# Designing a minibinder against a Roseibium transcriptional repressor

The target was the transcriptional repressor of sporulation, septation and degradative enzyme from Roseibium, possibly just one domain of it.

Target sequence: MPPNAELRDATSADLDALAALSIEVWLDTYALDGIPDNHARHVLRTYSPQAFAGVLQDPDKRLIVCRTDAGLLGYLQLDLEAKPVQPGSGTVEIETLYVRRHHQGMGVGCKLLEAACRLVRQAGQPKFFLTVYEGNEKAIGFYKAQGLIEEGRWTFDFEGGSAPNLIMTRDLSDAGLKTD

Starting minibinder: MITLEDIIKKIKKAKIKFKVLDDKVEFYHEKRKATITVREYEDKDGNKRLVIKYKKGNSPYEYLTVEELLKLIDEA

Backbone model:
């Protein structure tokens, strides 16, 4: 963790930075050969201050930021009432866990995931799931190291195509104090 | 000041099929191929508010205003 990094609930003061960070991370992950018009339109529609204002107002969502004095490093968006992606996946989803490339490998992702586990337990839920692009080997490796297991496949549909994702889950039942 | 009951009345008047789940209503918009969920909640100041979510397929949720919702109901 960067020495001055702090985790806290997002506020309306974070909306611009959340939008900007999300666009940065998304484009860094998917727009490898330039930014085609459909990618540009997608990120501008999906990641806006207004979209994040909606998340802040949603009682089913939790939005945690990791910041220093210099700015936002990463964030977690959790849905406590998500639709299951398959039988047994449950209703708690990590919708987004983004960390800027410049700050990856510094423990930010670990702290955000620990916060997710704490929030899931506080909600009285036994497990959570996420979906991750199957070509995102770095993210998959990170989630496996954090105790998530691959349990299925999911097709993410978007304008102009689809992306194959993995369903990964973490069971917190009776294992809440395990650390590896 | 539009309530969840007001929204349900408008959905019924538009002859849209819907279901009620606790403090929310859900319906499918055939033209948009999207599911809309309207939930009433009480904010920190005790005021009742609506959260309106729009989901098309496996895409992320979008949040709508009441005005945008009413336009979609009129479209149906």
């Amino acid at each position: 963790m960067p020495p001055n990094a702090e985790l806290r609930d997002a506020t309306s003061a974070d909306l611009d930075a959340l939008a900007a960070l999300s666009i940065e991370v998304w484009l860094d992950t998917y727009a490898l050969d330039g930014i085609p018009d459909n990618h540009a339109r997608h990120v501008l529609r999906t990641y806006s201050p207004q979209a994040f204002a909606g998340v802040l107002q949603d009682p089913d969502k939790r939005l945690i930021v990791c910041r220093t004095d210099a700015g936002l490093l990463g964030y977690l968006q959790l849905d406590l009432e998500a639709k299951p992606v398959q039988p047994g996946s449950g209703t708690v989803e990590i919708e987004t866990l983004y960390v800027r490339r410049h700050h990856q490998g510094m423990g930010v992702g670990c702290k955000l995931l620990e916060a997710a586990c704490r929030l899931v337990r506080q909600a009285g839920q036994p497990k959570f799931f996420l979906t991750v692009y199957e070509g995102n080997e770095k993210a998959i490796g990170f989630y496996k190291a954090q105790g998530l297991i691959e349990e299925g496949r999911w097709t993410f549909d978007f304008e102009g195509g689809s992306a194959p994702n993995l369903i990964m889950t973490r069971d917190l039942s009776d294992a809440g104090l395990k650390t590896d | 000041m539009i309530t969840l009951e007001d929204i349900i009345k408008k959905i019924k008047k538009a002859k849209i099929k819907f279901k009620v789940l606790d403090d929310k209503v859900e319906f499918y918009h055939e033209k948009r191929k999207a599911t809309i969920t309207v939930r009433e909640y009480e904010d920190k100041d005790g005021n009742k508010r609506l959260v309106i979510k729009y989901k098309k397929g496996n895409s992320p949720y979008e949040y709508l205003t009441v005005e945008e919702l009413l336009k979609l109901i009129d479209e149906a």

All structures and binding effects here were computed, and only experiments could confirm them.

## Trial 1: Y41K

Y41, on the binder's third strand, lay against target P59 and hydrogen-bonded to the backbone of target Q57. With lysine there, predicted binding was far weaker. The complex could not be modelled reliably, perhaps because a flexible, charged chain covers proline poorly.

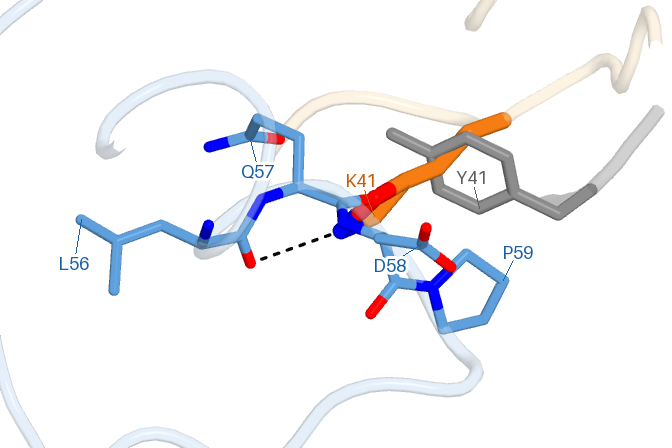
Y41K near target Q57 and P59, with the old side chain gray, the new one orange and target residues blue. These views use one predicted model apiece and draw its polar contacts as dashes; a bond that most other predictions lack is treated as absent in the text.

## Trial 2: Y41F

Phenylalanine at the same position kept the ring but removed the hydroxyl. Computed binding was essentially unchanged. F41 still covered target P59 without bonding to Q57, suggesting that the ring mattered more than the hydrogen bond. Tyrosine stayed for now.

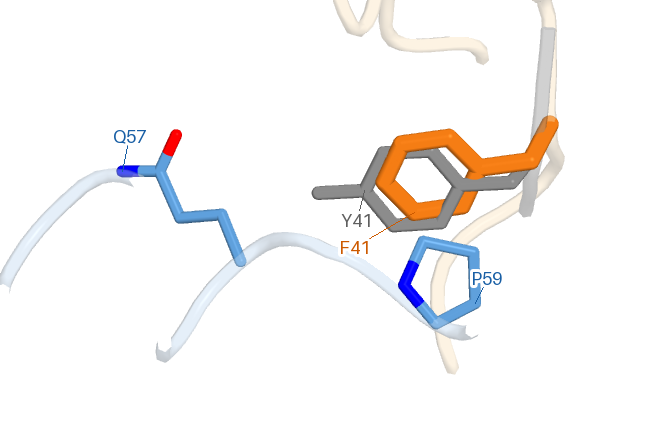
Y41F beside target Q57 and P59.

## Trial 3: K53R

K53, on the fourth strand, formed salt bridges with target D58 and D60. Arginine was predicted to strengthen binding, and this became the best design so far. R53 paired with D58 and D79, despite lying near the target's positive K61. Its longer reach and broad guanidinium group probably suited the spacing of those carboxylates.

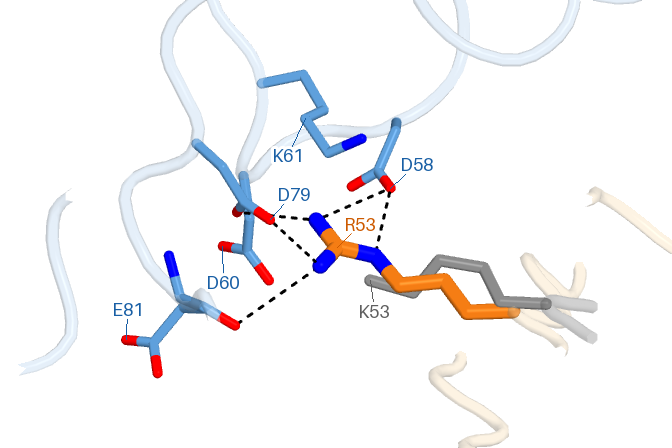
K53R among target D58, D60, K61 and D79.

## Trial 4: E62Q

On the fifth strand, E62 made a salt bridge with target R45. Swapping it for glutamine left predicted binding about level with the best design so far, and the substitution was not kept. Q62 only grazed R45, so the charge pair apparently contributed little.

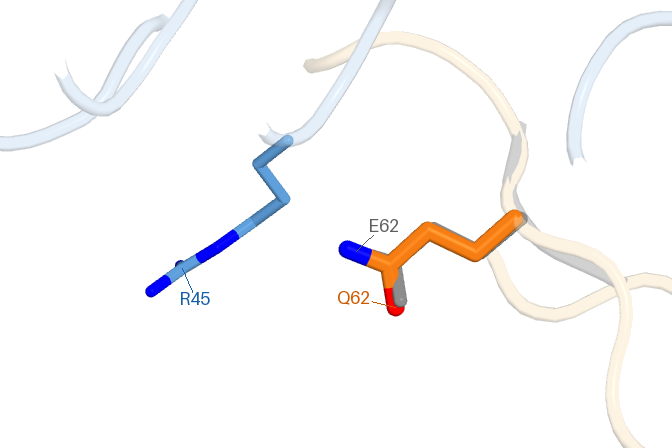
E62Q next to target R45.

## Trial 5: E62Y

Tyrosine next replaced the glutamate paired with target R45. The result was a poorer predicted binder. Y62 did rest against R45, and since glutamine had been tolerated, the ring's bulk was a likelier cause than the missing charge.

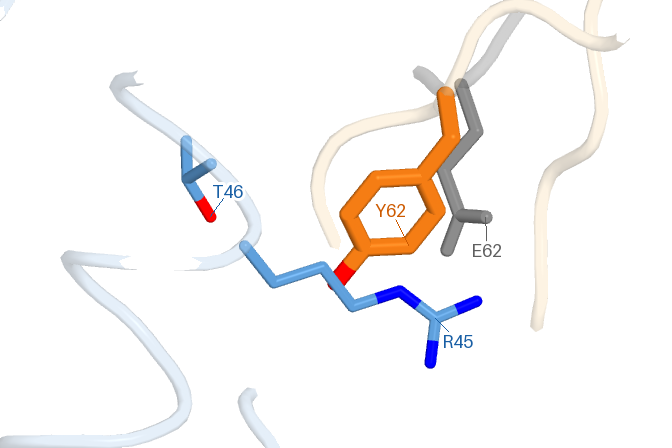
E62Y with target R45 and T46.

## Trial 6: N58Q and Y61F

Both substitutions fell in a binder loop. N58 nestled against target W154 and D157, hydrogen-bonding to the T155 backbone and, through its own backbone, to D157. Y61 hydrogen-bonded to the backbone of target K83. Computed binding went down sharply, leaving no trustworthy pose. A longer amide or a missing hydroxyl could each have disrupted these bonds, and the effects could not be separated.

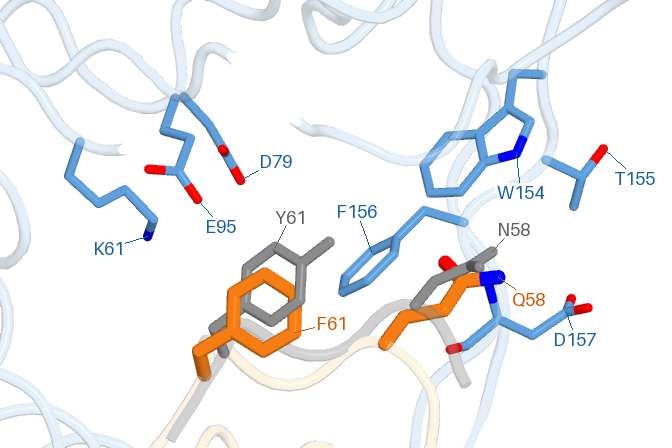
N58Q and Y61F, with target residues including W154, T155 and D157.

## Trial 7: R53L

Leucine took the place of the arginine bridging target D58 and D79. This brought a large predicted loss, and the binder's placement became uncertain. A short hydrocarbon side chain presumably left those carboxylates without a partner.

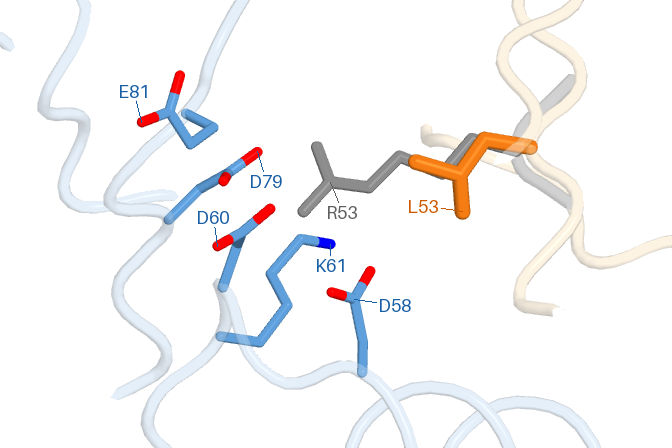
R53L laid onto the earlier design's pose, near target D58 and D79.

## Trial 8: Y63T

Y63, on the fifth strand, lay across target G54, V55 and D58 and hydrogen-bonded to D58 and K61. Threonine was predicted to weaken binding greatly. No dependable complex emerged. Although threonine has a hydroxyl, it was probably too short to cover the end of this target helix or reach the same partners.

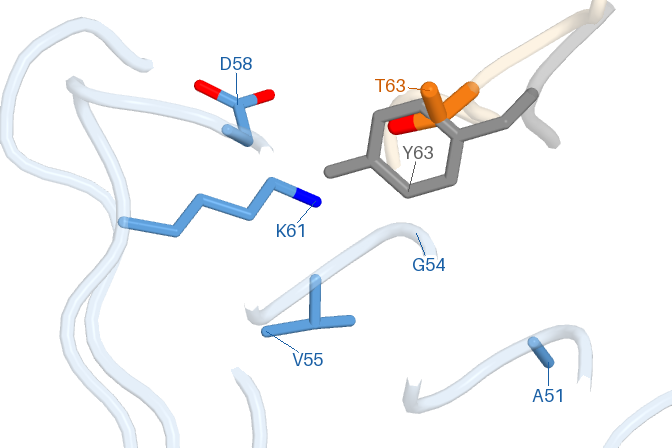
Y63T facing target G54, V55, D58 and K61.

## Trial 9: V51L

V51, on the fourth strand, sat against target D58. Predicted binding was weaker with leucine, and the model settled on no clear arrangement. The larger side chain may have crowded D58, or the strand may have preferred a beta-branched residue.

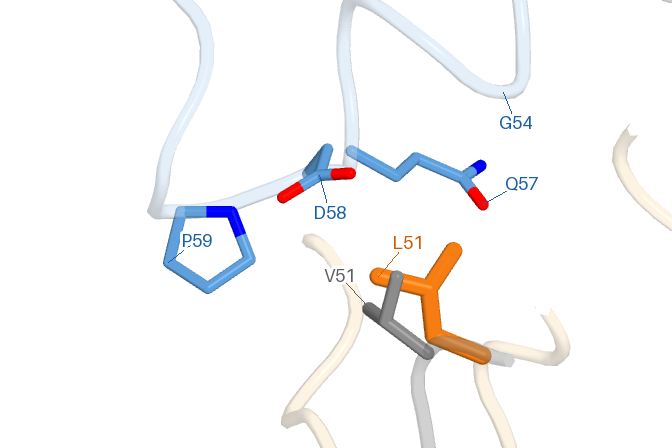
V51L near target Q57, D58 and P59.

## Trial 10: S59I and E62R

Binder loop residue S59 just brushed target D157, while E62 paired with target R45. Changing them to isoleucine and arginine gave a much poorer predicted binder with no credible pose. R62 might have repelled R45, or I59 might have strained the loop, but neither was tried alone.

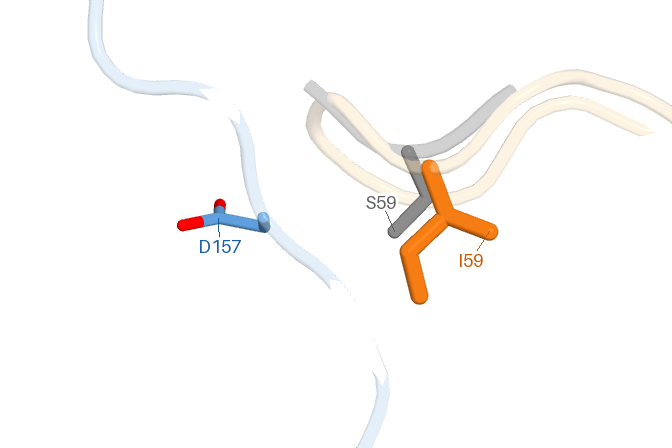
S59I beside target D157.

## Trial 11: G57E

G57, in the same loop, made only glancing contact with target D157. With glutamate, computed binding went down. E57 remained at the fringe of D157, but binder Y41 lost its hydrogen bond to Q57, N58 its backbone bond to D157, and E62 its salt bridge to R45. Charge repulsion or the loss of glycine's flexibility may have shifted the binder.

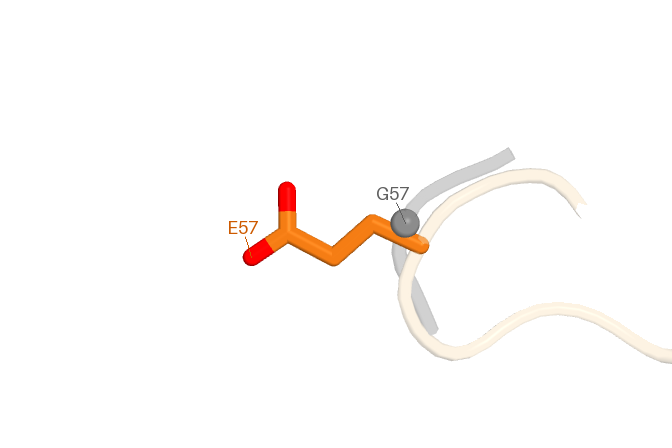
G57E, with no target residue close enough to draw.

## Trial 12: K24R and R53S

K24, on the second strand, formed a salt bridge with target E81, and R53 did so with D58 and D79. With arginine at 24 and serine at 53, predicted binding was far weaker and the docking unresolved. Losing the charge at 53 was a plausible cause, given the leucine result, though K24R may also have contributed.

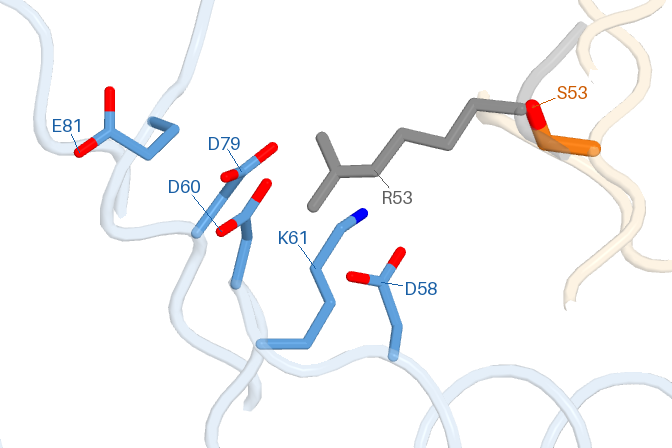
R53S among target D58, D60, K61 and D79.

## Trial 13: K55R

K55, on the fourth strand, had no persistent contact with the target. Arginine there produced a large predicted gain and was carried forward alongside R53. R55 touched target W154 only lightly. Guanidinium groups can stack favorably on tryptophan, but so faint a contact did not fully explain the gain.

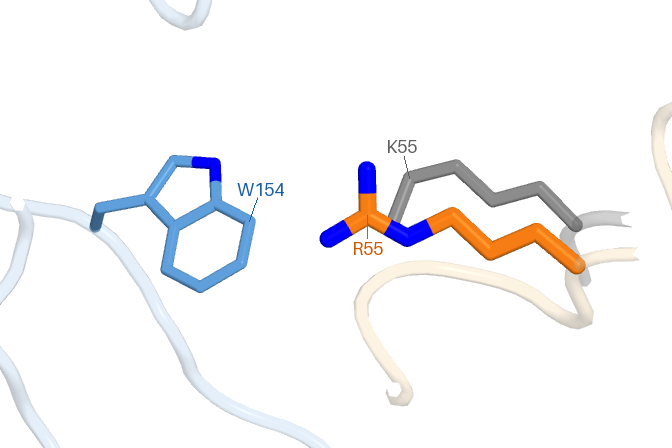
K55R near target W154.

## Trial 14: F18M and Y41F

F18 sat in a binder loop with no lasting target contact, while Y41 covered target P59 and bonded to the Q57 backbone. Together, methionine at 18 and phenylalanine at 41 made a better predicted binder, which became the best design so far. M18 likewise found no steady partner, and F41 kept only the P59 contact, so the contacts offered no explanation. Y41F had been neutral alone, but in an earlier design, so neither substitution could be credited.

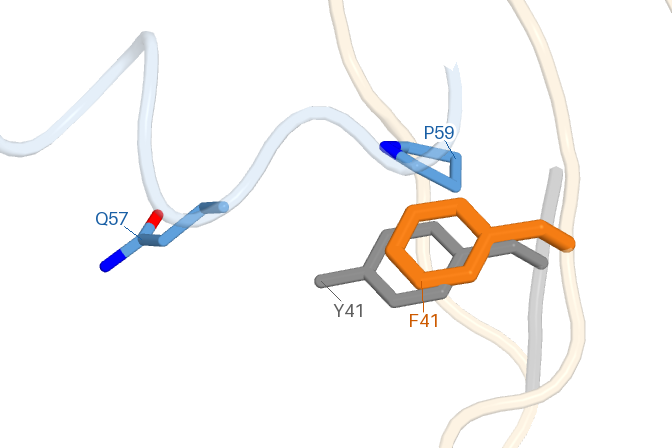
Y41F with target Q57 and P59.

## Trial 15: T35L

T35, on the third strand, did not consistently touch the target. Leucine made no appreciable difference to computed binding and was not adopted. L35 leaned on target K83, but contact with a flexible lysine apparently added little.

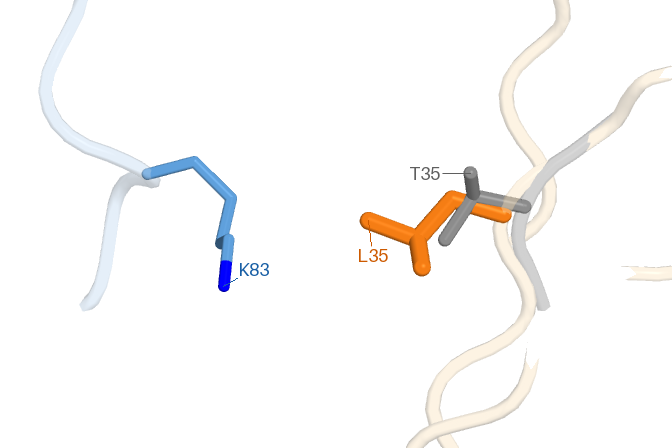
T35L beside target K83.

## Trial 16: D74E

D74, in the binder's second helix, had no regular target partner. Predicted binding held steady with glutamate, and aspartate was retained. E74 did not engage the target either, as might be expected for so conservative a change.

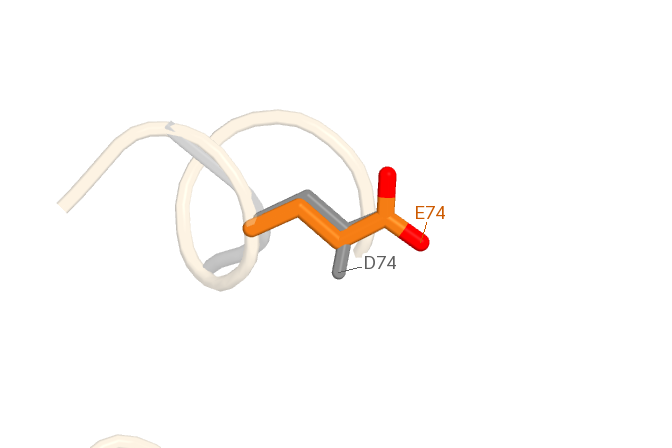
D74E, with no target residue near enough to show.

## The final design

The best design overall came from trial 14 and carried F18M, Y41F, K53R and K55R. Its predicted binding was far stronger than that of the starting design, and its interface was modelled with confidence.

Final sequence: MITLEDIIKKIKKAKIKMKVLDDKVEFYHEKRKATITVREFEDKDGNKRLVIRYRKGNSPYEYLTVEELLKLIDEA

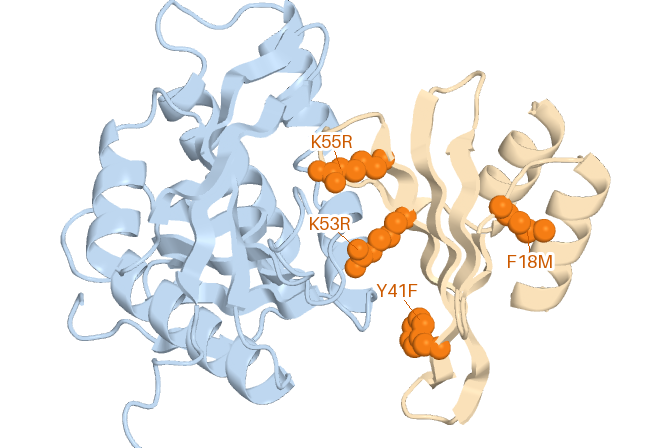
The final complex, with the target pale blue, the binder pale orange and the substituted side chains as orange spheres.

## What this target wants

Around target D58, the predictions favored a positive charge at binder position 53, preferably arginine reaching D79 as well. They also favored tyrosine at 63 over target G54 and V55, a compact valine at 51, and an aromatic ring at 41 against target P59, with the hydroxyl optional.

Along the target strand from W154 to D157, they favored arginine at 55, which rested on W154 in the final model, and keeping the binder's G57 to Y61 loop intact. There N58 supplied hydrogen bonds, S59 met D157, and P60 contacted target H42, T46 and F156. Binder K24, E26 and R39 added salt bridges to target E81, K83 and D60, respectively, although their individual worth was not tested.

The predictions argued against lysine at 41, leucine at 51, an uncharged residue at 53, glutamate at 57, tyrosine at 62 and threonine at 63. A new contact, such as L35 on target K83, did not by itself bring a predicted gain.